The starting design is a 63-residue minibinder that lays two helices against its target, a ribosomal protein eL8/eL30/eS12/Gadd45 domain-containing protein from Petrosaviidae. Every structure and outcome here comes from computation, not experiment.

Target: MVVSKKTKKTQESINNRLALVMKSGKYTLGYKTVLRSLRGSKSKLIIISNNCPPLRKSEIEYYAMLSKVGVHHFNGNNVDLGTACGKYFRVCCLSIIDPGDSDIIKSIPGDQ

Starting design: DLERAFREADRAFRRLRSIYDKARAESDEYDNWSDYDKRKLNEAMRDFSEKLKRYYRARRAAQ

Predicted starting complex, target first:
Amino acid sequence: MVVSKKTKKTQESINNRLALVMKSGKYTLGYKTVLRSLRGSKSKLIIISNNCPPLRKSEIEYYAMLSKVGVHHFNGNNVDLGTACGKYFRVCCLSIIDPGDSDIIKSIPGDQ
Amino acid sequence: DLERAFREADRAFRRLRSIYDKARAESDEYDNWSDYDKRKLNEAMRDFSEKLKRYYRARRAAQ
């Protein structure tokens, strides 16, 4: 039985689950589209990079609270999150609309 | 209780937004804001974060 004792191993697990969402699920990337997804009640989980501008972070968190959607604070910056999404550009935040084959919603339902 | 925690977080965010909007109306660029306005914004963001944590704790307890 594997016991997670290291941040690196936990982060790799999150990255793998996120990659599966990108392959098999539905999502949106970026501040404006995340807010739109929350307002439309389409979001299942929000992920925010550790360098998301503080006011944007607070605004996303507020709308997530209103929508009863969990927020996960990613242990990496917008370059790291972009890479975890399989993108060649920076991603400061994203909304998972349909996790597809990934168990990410159940595994990290939100750390708030 | 959960309803009270929600109202406190909501009020904290509304205050945060008001501080931001007022400071932004006086100067478009954050770097040009006074130290006082920057401090007020930071304090409001921290307060919102604390109220939000309390909300999620209350939500988990109610489930």

The binder's first helix follows a helical stretch of the target. Its F6 rests on target M65 and L66, A9 on M65, F13 on E59 and Y62, and L16 and Y20 on L55, while D10 hydrogen-bonds to target Y62.

On the second helix, binder M45 meets target P54 and L55, F48 covers S58, E61 and Y62, and L52 and Y55 flank M65. Binder Y56, R59 and R60 hydrogen-bond to the target's backbone at V69, K68 and Q112, respectively.

## Trial 1: F13R and R60L

Given F13R and R60L, the variant is expected to fall far short of the starting design in binding the target. No reliable pose emerges. The edits replace the first-helix ring lying on target E59 and Y62 with a flexible, charged chain, and remove the arginine that bonds to target Q112. Either loss could matter.

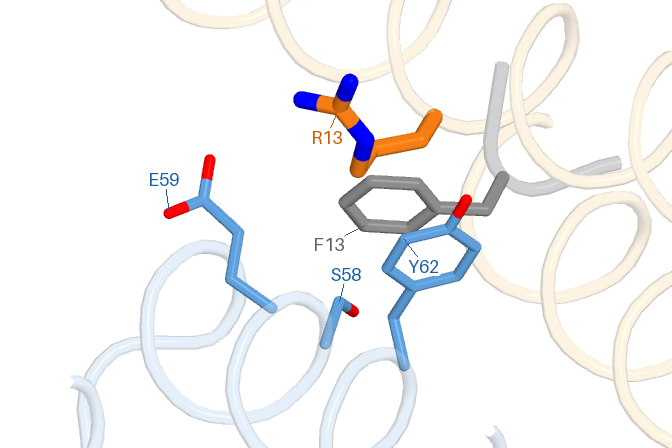
F13R beside target S58, E59 and Y62, with the old side chain gray, the new one orange and target residues blue, as in all the close-ups. Dashes in these pictures mark polar contacts in a single prediction; the text counts only contacts that most of the models share.

## Trial 2: L52R and R60K

With L52R and R60K applied, predicted binding is roughly maintained. Binder R52 gives up leucine's packing on target M65 and Q112 but keeps E61 and forms a salt bridge with D111. Binder K60 has no lasting contact, though R59 takes up a bond to the target's Q112 backbone and Y56 reaches D111. Gains and losses may cancel, and the starting design stays the running best.

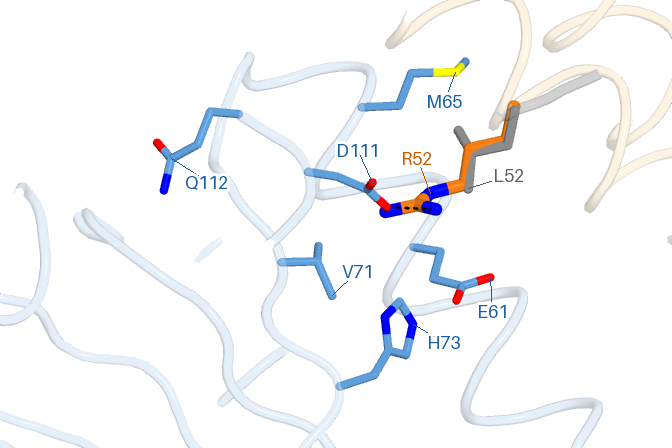
L52R with target E61, M65, D111 and Q112.

## Trial 3: M45T and Y55I

If this binder is edited by M45T and Y55I, it is predicted to bind much less strongly. The variant has no dependable pose. Both second-helix side chains shrink, which could uncover target P54 and L55 at one end of the site and M65 at the other. Threonine also brings a hydroxyl to a greasy patch.

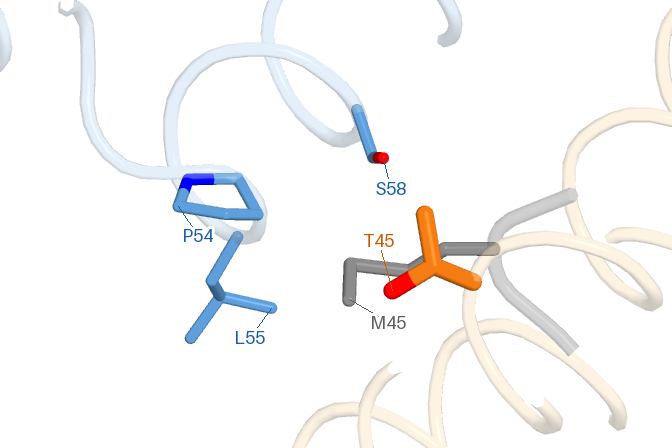
M45T with target P54, L55 and S58.

## Trial 4: Y55W and Y56T

The binder is altered by Y55W and Y56T, and its modelled grip tightens. Binder W55 still lies on target M65, now with a broader ring. T56 keeps touching target Q112 but lacks tyrosine's bond to the V69 backbone. Binder R60 now packs on target D111 and bonds to the backbone of G110 and D111, while R59 only grazes K68.

A smaller residue at 56 may let the target's tail settle closer, or the larger ring may cover the methionine better. Both edits are carried forward in the new running best.

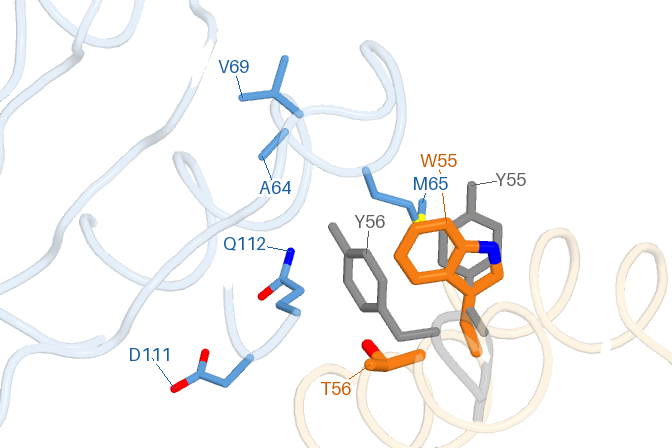
Y55W and Y56T with target M65, V69, D111 and Q112.

## Trial 5: A9E and R59Y

A9E with R59Y makes predicted binding far weaker, leaving no trustworthy pose. Binder A9 sits against target M65, where a longer, charged glutamate plausibly fits badly. Binder R59 has little contact with target K68 to lose, although tyrosine could bring problems of its own.

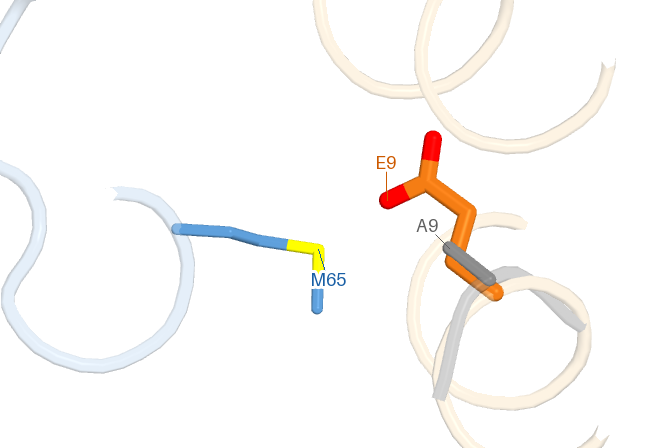
A9E beside target M65, with the variant laid onto the earlier design's pose.

## Trial 6: F6Y and T56V

Provided F6Y and T56V are present, the binder's predicted hold stays about the same. Binder Y6 keeps target M65 but loses L66. Valine, close to threonine in shape, still meets target Q112, suggesting that the hydroxyl at binder position 56 is dispensable. Neither edit is kept.

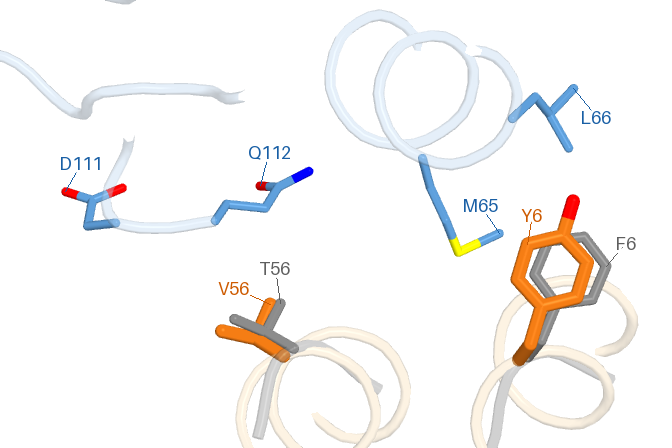
F6Y and T56V with target M65, L66, D111 and Q112.

## Trial 7: R14M and M45V

Given R14M and M45V, the variant is expected to roughly equal the running best. Binder M14 packs on target Y62, which arginine only brushed. The shorter V45 gives up methionine's packing on target P54 and L55 and just skims P54 and S58, and binder R60 stops packing on target D111. The first helix may gain what the second loses, and the running best stands.

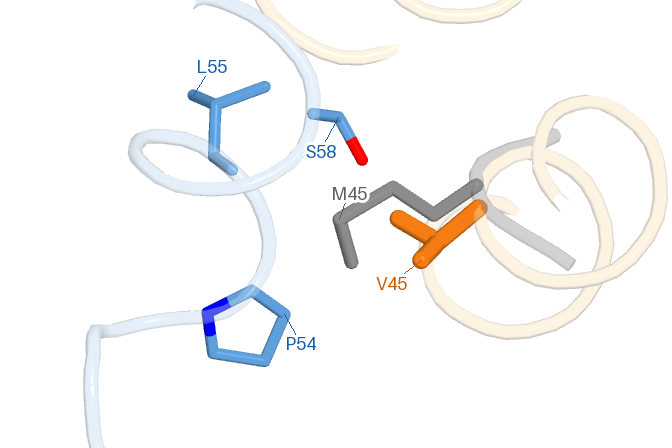
M45V with target P54, L55 and S58.

## Trial 8: D10N and R17Q

With D10N and R17Q applied, binding is presumably maintained, so neither is adopted. Binder N10 preserves the hydrogen bond to target Y62 and also packs against it, so this bond seems not to need a negative charge. Binder Q17 loses arginine's faint contact with target E59 at no evident cost.

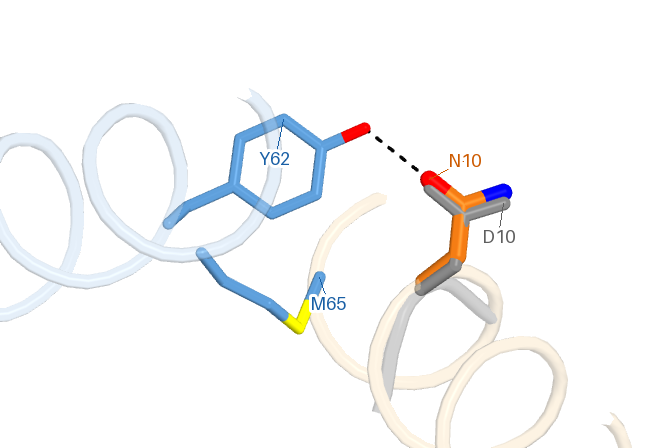
D10N with target Y62 and M65.

## Trial 9: R14E and W55Y

If the binder is edited by R14E and W55Y, it is predicted to bind about as strongly, and the running best is unchanged. Despite the reversed charge, binder position 14 still just brushes target Y62. Tyrosine at 55 covers target M65, as tryptophan does. This hints that Y56T mattered more in trial 4, though the accompanying R14E leaves that unproven.

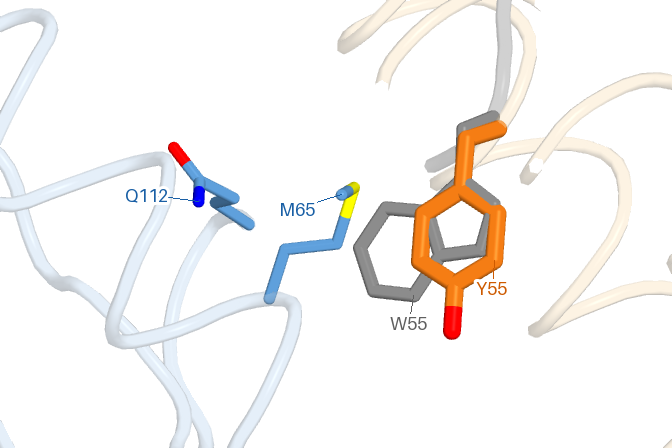
W55Y with target M65 and Q112.

## Trial 10: D10W and R60Y

The binder is altered by D10W and R60Y, and its computed grip loosens sharply. Binder W10 still hydrogen-bonds to target Y62 and adds packing. Y60, however, loses arginine's backbone bonds to target G110 and D111 and its packing on D111. That is the likelier cause, since no new salt bridge compensates as in trial 2, but the bulky tryptophan may share the blame.

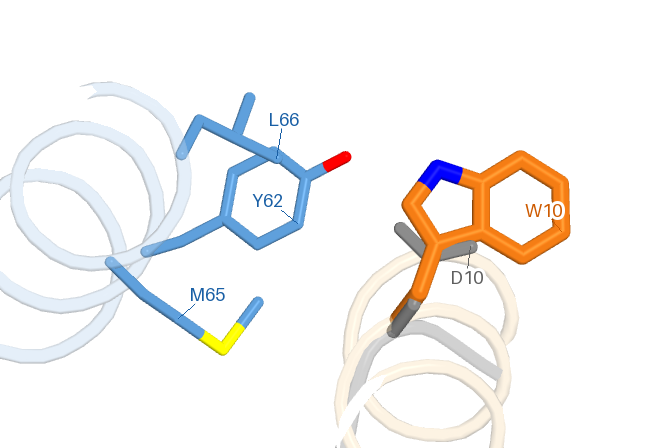
D10W with target Y62, M65 and L66.

## Trial 11: R17N and R59Y

R17N with R59Y makes predicted binding weaker. Binder N17 loses a marginal contact with target E59, while Y59 packs on target K68 more than arginine did. The contacts do not explain the decline, though asparagine is a poor helix former and both edits remove positive charge. R59Y keeps a pose here, which points toward A9E in trial 5.

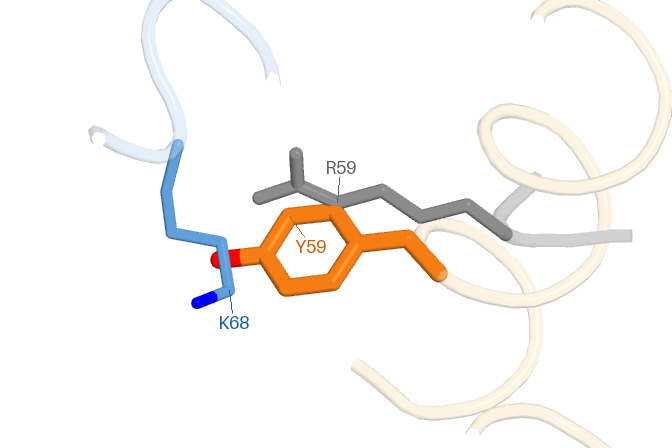
R59Y beside target K68.

## Trial 12: R14M and F48L

Provided R14M and F48L are present, the binder's predicted hold loosens greatly. Binder M14 hardly reaches target Y62 this time. L48 retains target S58 but loses phenylalanine's packing on Y62, and binder R60 no longer packs on target D111. Both R14M and that R60 change were tolerated in trial 7, so the missing ring at 48 is the main suspect.

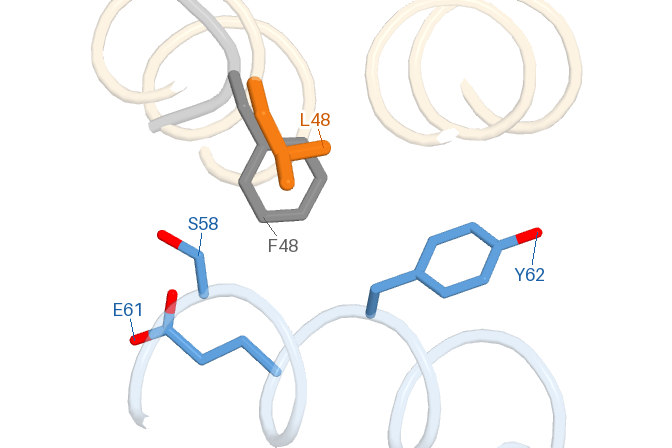
F48L with target S58, E61 and Y62.

## Trial 13: F13I and L16W

Given F13I and L16W, the variant is expected to fall well below the running best. No convincing pose is found. Branched isoleucine cannot offer target E59 and Y62 the flat face of binder F13, and tryptophan one turn along may crowd target L55. The two effects cannot be separated.

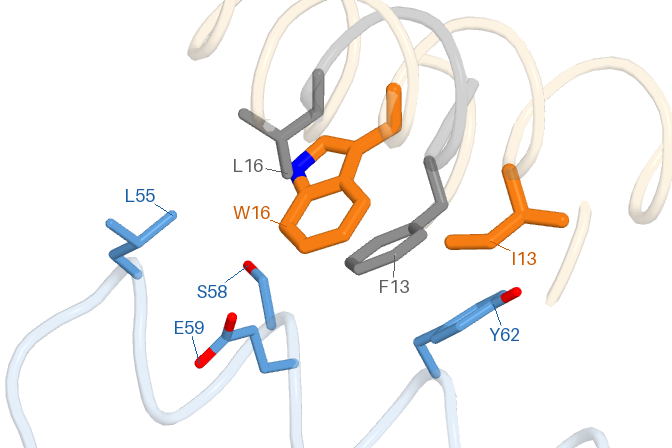
F13I and L16W with target L55, S58, E59 and Y62.

## Trial 14: F6Q and F13Y

With F6Q and F13Y applied, modelled binding is about level, and neither is kept. Binder Q6 holds on to target M65 but not L66, again suggesting a forgiving edge. Y13 preserves the packing on target E59 and Y62, and binder D10 gains packing on that same tyrosine. Unlike the arginine and isoleucine tried at 13, this replacement retains the aromatic ring.

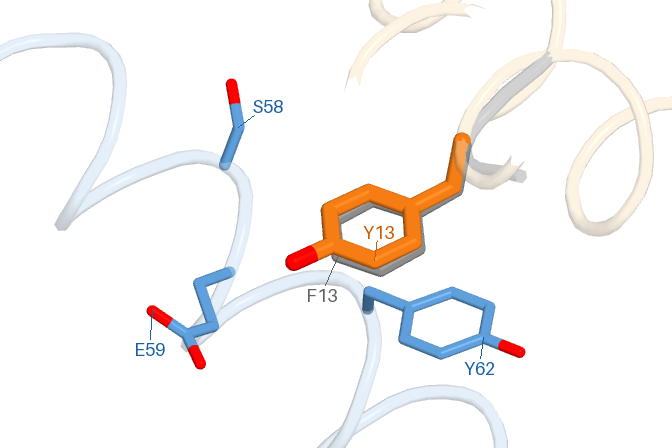
F13Y with target S58, E59 and Y62.

## Trial 15: F48H and L52H

If the binder is edited by F48H and L52H, it is predicted to bind far less strongly. Binder H48 keeps target S58 but loses Y62, and H52 keeps target E61 but loses M65 and Q112. Binder F13 picks up target S58, while R60 stops packing on D111. Histidine's small, polar ring appears to be a poor substitute for hydrophobic bulk in the middle of the interface.

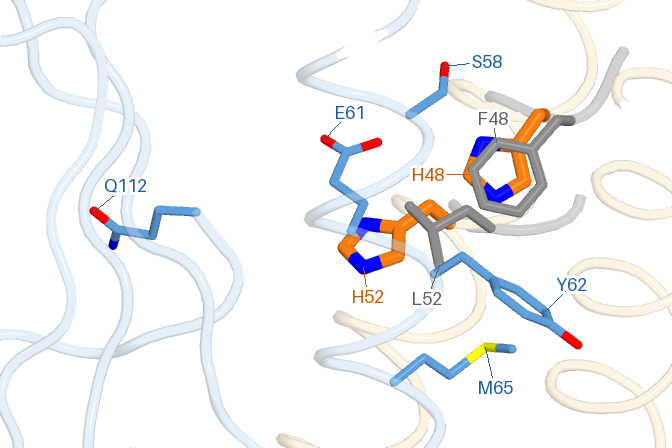
F48H and L52H with target S58, E61, Y62, M65 and Q112.

## Trial 16: R17H and T56N

The binder is altered by R17H and T56N, and its predicted grip is greatly loosened. Binder H17 gains a hydrogen bond to target E59, and N56 still meets target Q112. Binder R60 loses its packing on target D111, but that happened harmlessly in trial 7. The contacts leave so large a drop unexplained.

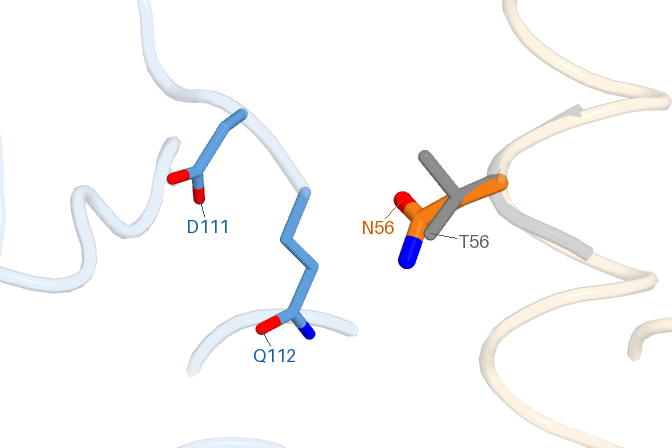
T56N with target D111 and Q112.

## Trial 17: F13Y and L52V

F13Y with L52V makes computed binding weaker. Binder Y13 again rests on target E59 and Y62. V52 keeps target Q112 but no longer reaches E61 or M65, and binder L16 slips off target L55. Since F13Y was tolerated in trial 14, valine's shorter reach is the more probable cause.

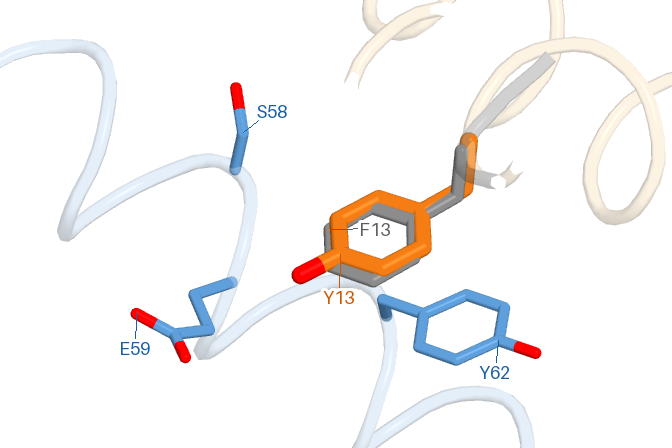
F13Y with target S58, E59 and Y62.

## Trial 18: D21R and M45I

Provided D21R and M45I are present, the binder's hold is predicted to tighten, and both are carried forward. Binder I45 packs on target P54 and L55 as methionine did, perhaps benefiting from a stiffer side chain that reaches farther than valine. Position 21, on the binder's first helix, has no persistent target contact before or after, though its charge reversal could act indirectly. The contacts do not settle which edit helps.

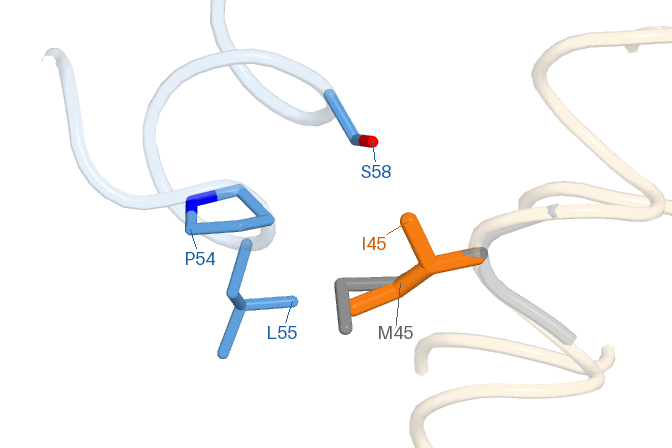
M45I with target P54, L55 and S58.

## The final design

The overall best is the trial 18 variant, carrying D21R, M45I, Y55W and Y56T. It has a confidently modelled interface and is predicted to bind better than the start.

Final design: DLERAFREADRAFRRLRSIYRKARAESDEYDNWSDYDKRKLNEAIRDFSEKLKRWTRARRAAQ

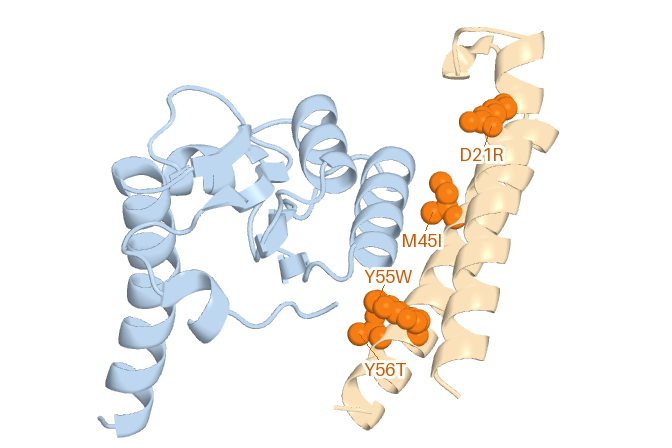
The final complex, with the target pale blue, the binder pale orange and the side chains that differ from the start as orange spheres.

## What this target wants

The predictions favor hydrophobic cover along the target helix from P54 to L66, centered on Y62 and M65. Around target Y62, that means phenylalanine or tyrosine at binder position 13, phenylalanine at 48 and a hydrogen-bonding partner such as aspartate or asparagine at 10. Around target M65, they favor a small alanine at binder position 9, leucine at 52 and tryptophan or tyrosine at 55. Arginine may also serve at 52, where it can pair with target D111.

At one end, binder L16, Y20 and an isoleucine or methionine at 45 cover target L55. At the other, the predictions favor threonine or valine at binder position 56 and arginines at 59 and 60, facing target K68 and the tail from G110 to Q112. Binder positions 6 and 14 appear more flexible.

Because the edits came in pairs, the warnings are inferences. The predictions disfavor losing the ring at binder position 13, putting leucine or histidine at 48, shortening 52, placing a charge at 9, and replacing the arginine at 59 or 60 with tyrosine. An added contact alone is no guarantee, since several variants gain one and are still predicted to bind less well.